A phenylalanine sits on a helix of the target, offering its aromatic ring at a site that also takes in neighboring helices, strands and loops. The target is an HTH hxlR-type domain-containing protein from Acidiplasma, and its partner here is a helical minibinder of 94 residues.

Target sequence: MESDKRFQELINQINGKWDLIIVNMLKTGEFHFNELLKNINGITPKALSDSLKKLLAHGIIQKDIKNINPVNIVYKLTEKGNALINPINSLVNWQIQCDKKR

Starting binder: SDSQKELDSFFQEEARLLTKLLKKLEKLDPKKREKVKIVRKIAEKIAKRFDDVKNGKVKGLSEKEKEEQMVYLIERLMLLIWIIEEEIEKAENQ

The predicted pose of the binder on its target:
Amino acid sequence: MESDKRFQELINQINGKWDLIIVNMLKTGEFHFNELLKNINGITPKALSDSLKKLLAHGIIQKDIKNINPVNIVYKLTEKGNALINPINSLVNWQIQCDKKR
Amino acid sequence: SDSQKELDSFFQEEARLLTKLLKKLEKLDPKKREKVKIVRKIAEKIAKRFDDVKNGKVKGLSEKEKEEQMVYLIERLMLLIWIIEEEIEKAENQ
Repeated sequence: MESDKRFQELINQINGKWDLIIVNMLKTGEFHFNELLKNINGITPKALSDSLKKLLAHGIIQKDIKNINPVNIVYKLTEKGNALINPINSLVNWQIQCDKKR
Repeated sequence: SDSQKELDSFFQEEARLLTKLLKKLEKLDPKKREKVKIVRKIAEKIAKRFDDVKNGKVKGLSEKEKEEQMVYLIERLMLLIWIIEEEIEKAENQ
């Protein structure tokens, strides 16, 4: 019952279609909004903005303003966000292992 | 193009948000009126440039370059929004 409640709290933070895709992209470093938009196939500007706002609100990512003029704003993982990478890798590994048994 | 329509729709939504936030900051902290005026002027220039790019008034741009310019201008607008949101938060928290 406590574990079920905690699982629901987890899902509420990362249940969007794009949330974990963005986190996984950011594992390699910091990215501009434009770079995320270009590199995530099929994402719209609205969907990207909504997911970034959600991830920011939950402390999974942070904004870093490198420069104001010219504008240079990047997104990167927080310490909490970096902690998601191993769980993501485990899910990917599970998927790979299921494909090999075919 | 559908991609440019999505960029335009998003830009207009963010521009409306910034207008709303500027009015809110002016009410919350009248001492910031000059900052609000400056940001409003910058936003108007960004919007004019966005419209010029969208409508083909900036010559020599491929369709890809046009979209890149539109996203850059969106990023400038998003910076202004962030700055004003921080000011509102400060005004609300003292």

Every structure and binding outcome here is computed, not measured. Initially, the binder's first helix lies against target Thr44, Pro45, Lys46 and Ser49, while its third crosses target Phe33 and reaches the strands. Each design modifies the template, meaning the best binder so far, and all substitutions are in the binder.

## Design 1: position 3

Serine 3, which has no steady target contact, changes to arginine. The modeled substitution appears to enhance binding. Arg3 rests against target Leu37 and hydrogen bonds to the backbone of target Ile43, probably because its long side chain spans a gap that serine cannot. This becomes the template.

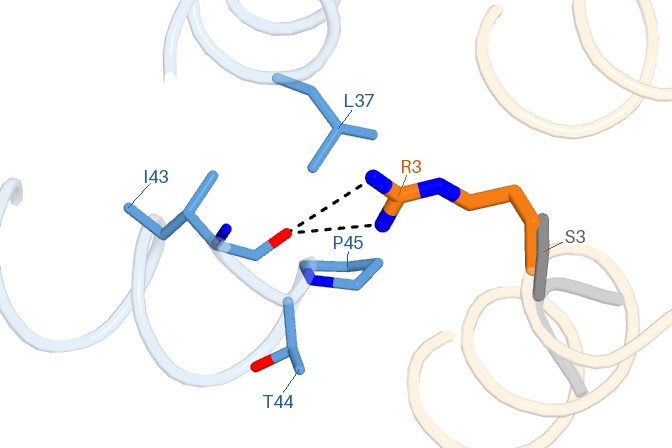
Serine 3 to arginine near target Leu37, Ile43, Thr44 and Pro45, with the old side chain gray, the new one orange and target residues blue. Dashes in these pictures mark polar contacts in a single prediction; the discussion ignores those that don't recur across predictions.

## Design 2: positions 73 and 82

Leucine 73 changes to histidine and tryptophan 82 to serine. Leu73 has no steady partner, while Trp82 lies against target Lys63 and Ile65. This binder is a stronger predicted hit than the template.

His73 makes no lasting contact either, and Ser82 hydrogen bonds to target Lys63. A small polar group may suit that lysine better than a bulky ring, though neither substitution is tested alone. Both carry forward.

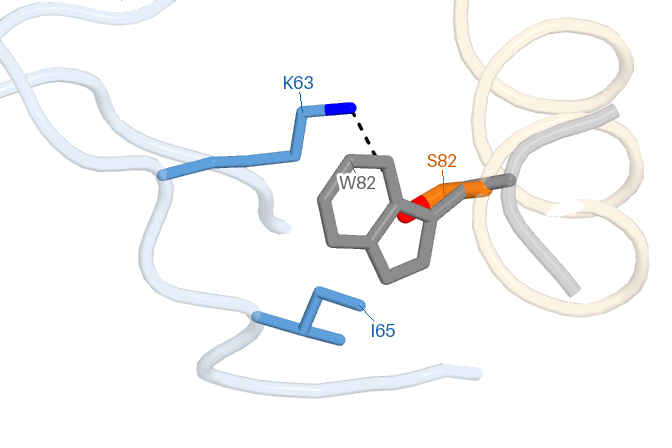
Tryptophan 82 to serine, beside target Lys63 and Ile65.

## Design 3: position 6

Glutamate 6, which packs against target Thr44 and Pro45, changes to glutamine. The predicted effect is to leave binding about as it is. Gln6 keeps both contacts, suggesting that the shape of this side chain matters more than its negative charge. The template retains Glu6.

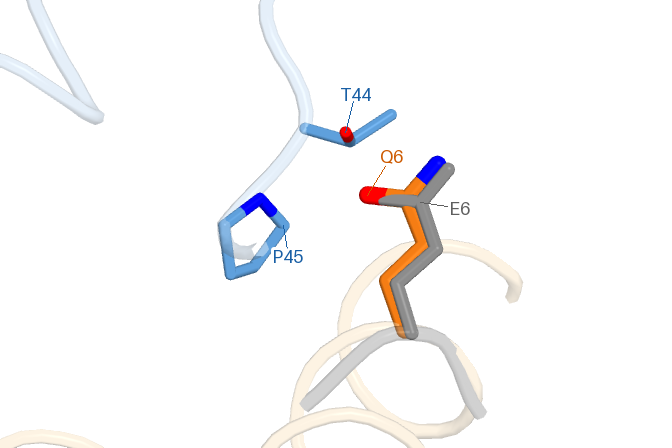
Glutamate 6 to glutamine, beside target Thr44 and Pro45.

## Design 4: position 76

Arginine 76, which rests on Val71 in a target loop, changes to aspartate. On this prediction, the substitution would make binding much weaker.

Asp76 still touches that valine, but binder Tyr72 loses its packing against target Pro70 and Val71. A carboxylate held so close to the backbone may disturb the neighboring helical turn's fit against the loop. Arg76 stays.

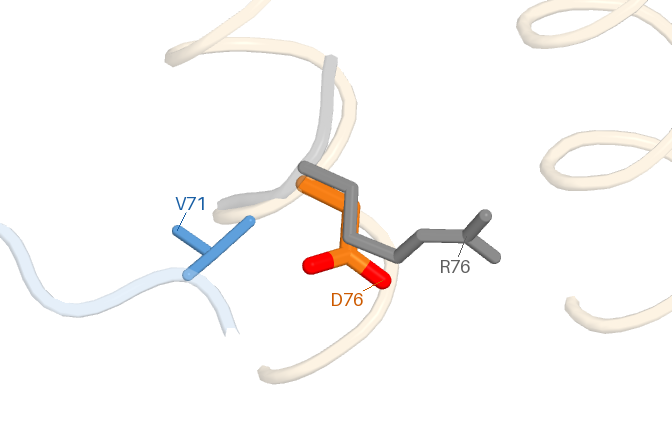
Arginine 76 to aspartate, beside target Val71.

## Design 5: positions 3, 10, 76 and 78

This design changes arginine 3 to glycine, phenylalanine 10 to leucine, arginine 76 to tyrosine and methionine 78 to isoleucine. On the target, Arg3 touches Leu37 and Ile43; Phe10 touches Phe33, Pro45, Lys46 and Ser49; Arg76 touches Val71; and Met78 touches Phe33. Modeled together, the substitutions appear to impair binding severely.

Gly3 loses both contacts, Leu10 misses target Lys46, and Ile78 only grazes target Phe33 and the strands, while Tyr76 keeps the valine contact. The losses probably add up, but their shares cannot be separated. None is kept.

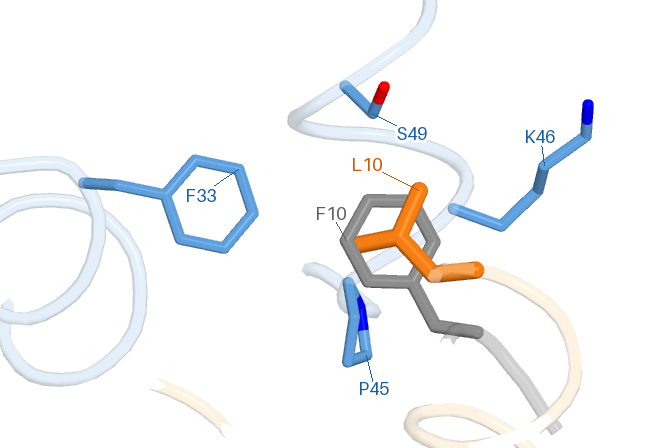
Phenylalanine 10 to leucine, among target Phe33, Pro45, Lys46 and Ser49.

## Design 6: position 10

Phenylalanine 10, nestled among target Phe33, Pro45, Lys46 and Ser49, changes to tryptophan. The result is a far weaker predicted hit than the template. The binder cannot be placed reliably, so there are no new contacts to interpret. The larger indole may simply not fit, and Phe10 stays.

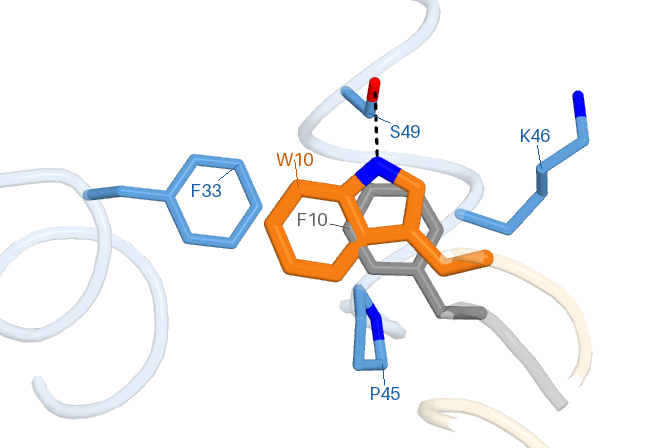
Phenylalanine 10 to tryptophan, with target Phe33, Pro45, Lys46 and Ser49.

## Design 7: positions 71 and 78

Binder valine 71 changes to histidine and methionine 78 to tryptophan. The original residues touch target Asn34 and Phe33, respectively. What the pair does to predicted binding is weaken it greatly.

No trustworthy arrangement of the complex emerges. Both substitutions put rigid rings against the same target helix, so crowding is plausible, but either could be responsible. The template stands.

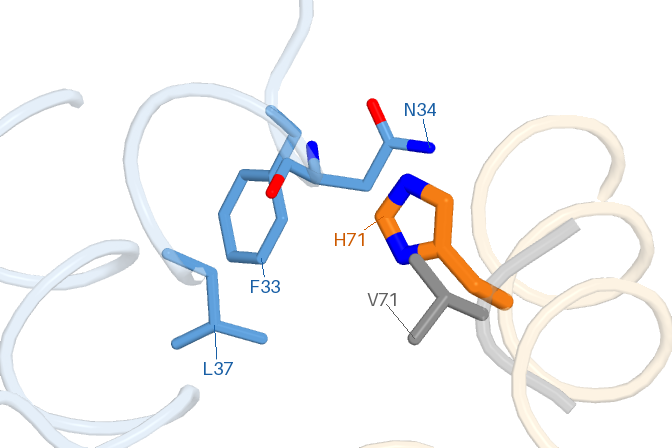
Binder valine 71 to histidine, with target Phe33, Asn34 and Leu37.

## Design 8: position 10

Phenylalanine 10, which links target Phe33 with Pro45, Lys46 and Ser49, changes to isoleucine. On this prediction, binding would be much weaker.

Ile10 loses target Phe33, and contacts shift along the first helix. Binder Arg3 trades target Leu37 and Ile43 for Pro45, binder Glu6 trades target Thr44 for a hydrogen bond to the Lys46 backbone, and binder Glu13 approaches the like-charged target Asp50. The phenyl ring seems to help seat the whole helix, and it is retained.

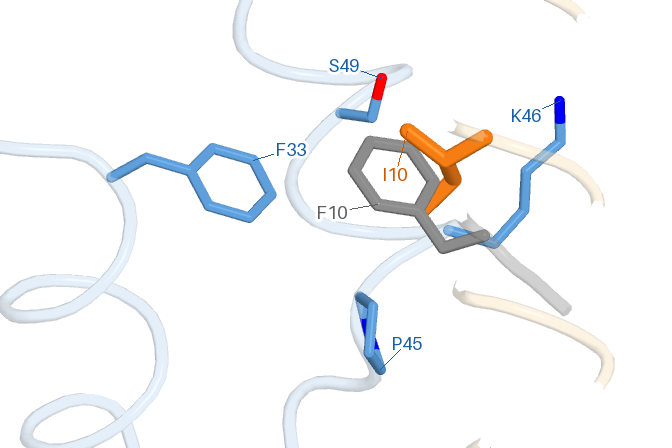
Phenylalanine 10 to isoleucine, among target Phe33, Pro45, Lys46 and Ser49.

## Design 9: positions 22, 42, 68 and 76

The substitutions are leucine 22 to methionine, isoleucine 42 to lysine, glutamate 68 to aspartate and arginine 76 to glutamate. Leu22 and Ile42 have no steady target contacts, Glu68 forms a salt bridge with target Lys38, and Arg76 touches target Val71. The modeled combination appears to enhance binding.

Asp68 keeps the salt bridge and adds a hydrogen bond to target Asn34, a plausible but unisolated source of the gain. Met22 and Lys42 remain outside the interface. Glu76 still touches the valine, so the trouble with Asp76 may have been its shortness more than its charge. All four enter the template.

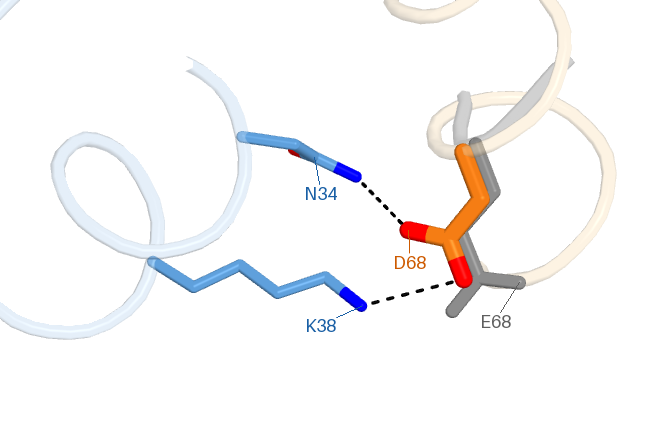
Glutamate 68 to aspartate, beside target Asn34 and Lys38.

## Design 10: position 6

Glutamate 6, lying against target Thr44 and Pro45, changes to tyrosine. This binder is a weaker predicted hit than the template. Tyr6 touches only the proline, and binder Arg3 loses its hydrogen bond to target Ile43. The ring probably fits this spot less well than a slender, flexible chain, and it is not adopted.

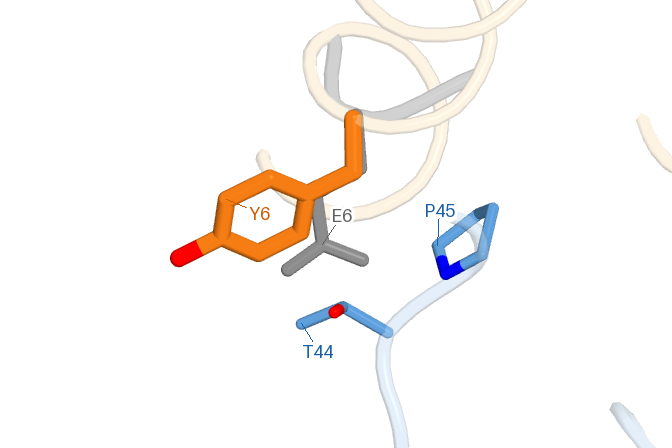
Glutamate 6 to tyrosine, beside target Thr44 and Pro45.

## Design 11: positions 17 and 75

Leucine 17 changes to tryptophan and glutamate 75 to glutamine. Leu17 just brushes target Lys53, whereas Glu75 packs against target Phe33 and hydrogen bonds to the backbone of both Phe33 and Asn34. The pair's predicted effect is to weaken binding.

Trp17 remains marginal. Gln75 loses the bond to target Phe33, and binder Asp68 loses its bond to target Asn34. A carboxylate can accept hydrogen bonds on both oxygens, while an amide has only one oxygen. That points toward position 75, without ruling out the tryptophan. Neither is kept.

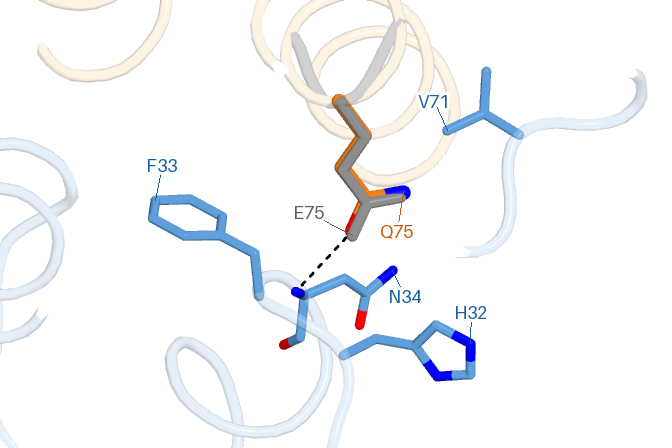
Glutamate 75 to glutamine, near target His32, Phe33, Asn34 and Val71.

## Design 12: positions 6 and 71

Glutamate 6 changes to lysine and binder valine 71 to glutamate. Glu6 touches target Thr44 and Pro45, and the valine touches target Asn34. On this prediction, the pair would make binding far weaker.

Glu71 keeps its contact and gains a salt bridge with target Lys38. However, binder Lys6 and Leu7 lose target Pro45, and binder Arg3 loses both its partners. The new salt bridge apparently cannot offset a loosened first helix, whichever substitution loosens it. The template is unchanged.

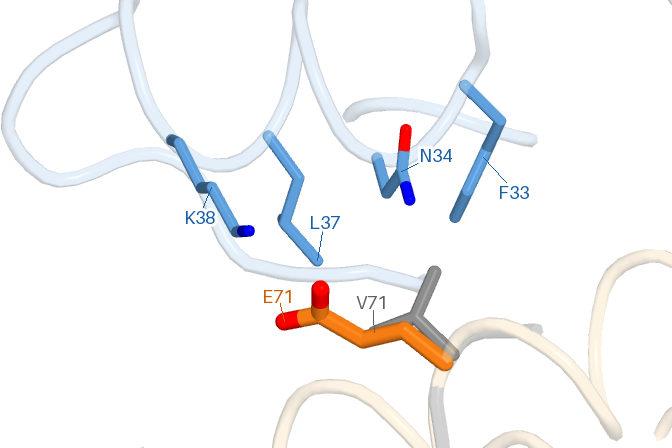
Binder valine 71 to glutamate, near target Phe33, Asn34, Leu37 and Lys38.

## Design 13: positions 10 and 14

Phenylalanine 10 changes to tyrosine and glutamate 14 to aspartate. Phe10 contacts target Phe33, Pro45, Lys46 and Ser49, while Glu14 skims target Lys53. As modeled, the pair appears to impair binding.

Tyr10 gains a hydrogen bond to target Ser49 but leaves Phe33, whose backbone also loses its bond to binder Glu75. Asp14 has no steady contact. Accommodating the hydroxyl may displace the ring, although Asp14 could contribute. Both are dropped.

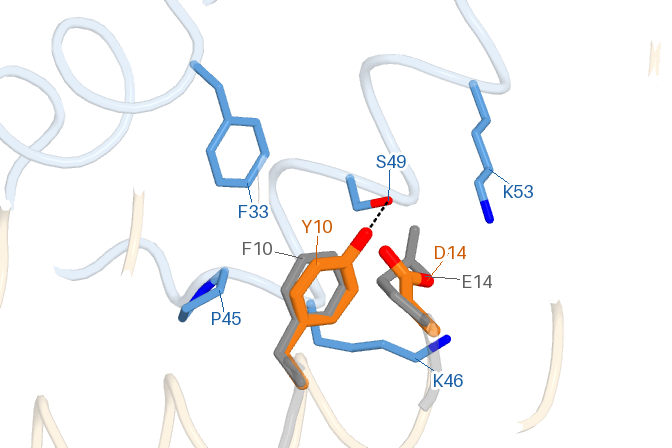
Phenylalanine 10 to tyrosine and glutamate 14 to aspartate, with target Phe33, Pro45, Lys46, Ser49 and Lys53.

## Design 14: positions 72 and 79

Tyrosine 72 changes to aspartate and leucine 79 to phenylalanine. Tyr72 covers target Pro70 and Val71 and hydrogen bonds to that valine's backbone. Leu79 sits among target Ile65, Ile68, Val71 and Ile73. What these substitutions do to predicted binding is weaken it sharply.

Asp72 loses all the tyrosine's contacts, while Phe79 keeps the leucine's partners. Uncovering the nonpolar loop is the likelier cause, though the extra bulk at 79 is not tested separately. Neither carries forward.

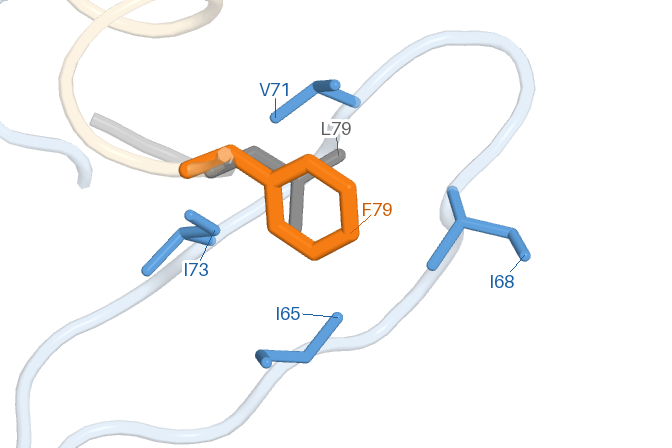
Leucine 79 to phenylalanine, among target Ile65, Ile68, Val71 and Ile73.

## Design 15: position 75

Glutamate 75, which lies against target Phe33 and bonds to the backbone there and at Asn34, changes to phenylalanine. On this prediction, binding would be much weaker. The binder's placement becomes uncertain. A phenyl ring cannot replace those hydrogen bonds and would probably leave backbone NH groups covered but unpaired. Glu75 stays.

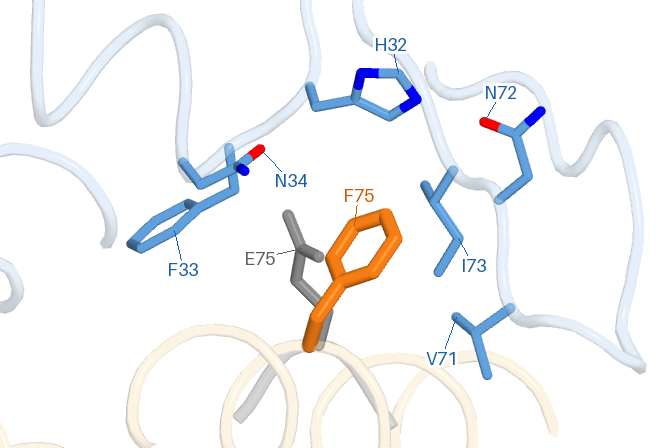
Glutamate 75 to phenylalanine, with target His32, Phe33, Asn34, Val71, Asn72 and Ile73.

## Design 16: positions 13, 68, 75 and 76

This design changes glutamate 13 to lysine, aspartate 68 to glutamate, glutamate 75 to glutamine and glutamate 76 to valine. On the target, Glu13 grazes Lys46, Asp68 engages Asn34 and Lys38, Glu75 holds the Phe33 and Asn34 backbone, and Glu76 touches Val71. The modeled set appears to impair binding greatly.

Glu68 merely brushes target Asn34, and Gln75 keeps its packing without the hydrogen bonds. Lys13 lies against the similarly charged target Lys46, Val76 retains the valine contact, and binder Leu79 loses target Ile65. The lost polar network is a likely cause, but no single substitution can be blamed. None is kept.

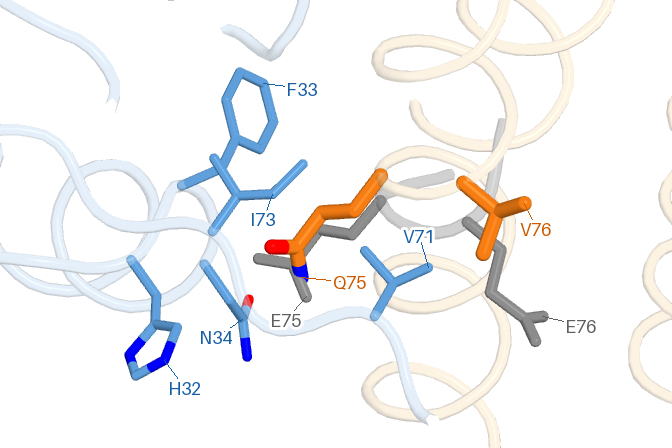
Glutamate 75 to glutamine and glutamate 76 to valine, with target His32, Phe33, Asn34, Val71 and Ile73.

## What the predictions favor

The best binder is design 9, predicted to bind far better than the starting one. It carries Arg3, Met22, Lys42, Asp68, His73, Glu76 and Ser82.

Final binder: SDRQKELDSFFQEEARLLTKLMKKLEKLDPKKREKVKIVRKKAEKIAKRFDDVKNGKVKGLSEKEKEDQMVYHIEELMLLISIIEEEIEKAENQ

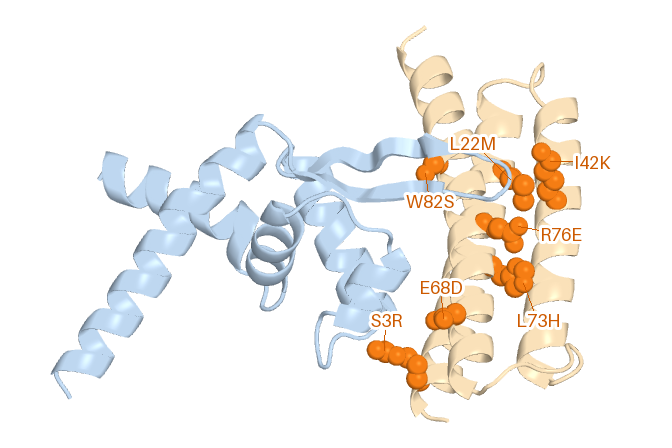
The final complex, with the target pale blue, the binder pale orange and side chains that differ from the start as orange spheres.

On the binder's first helix, the predictions favor a long arginine at 3 reaching target Leu37 and Ile43, glutamate or glutamine at 6, and Leu7 against target Pro45. Position 10 prefers phenylalanine: isoleucine and tryptophan each fare much worse, and leucine and tyrosine appear only in poorer combinations.

On the third helix, they favor Glu75 bonding to the backbone of target Phe33 and Asn34, flanked by binder Val71 and Met78. Binder Tyr72 and Leu79 cover the target's nonpolar loop and strands. Asp68, Glu76 and a small polar Ser82 complete the interface, though each is supported only as part of a combination.

The predictions argue against aspartate at 76 and rings at 6 or 75, and less directly against rings at 71 or 78 and removal of Tyr72. They also discourage gaining a hydrogen bond or salt bridge at the expense of the packing around target Phe33 and Pro45.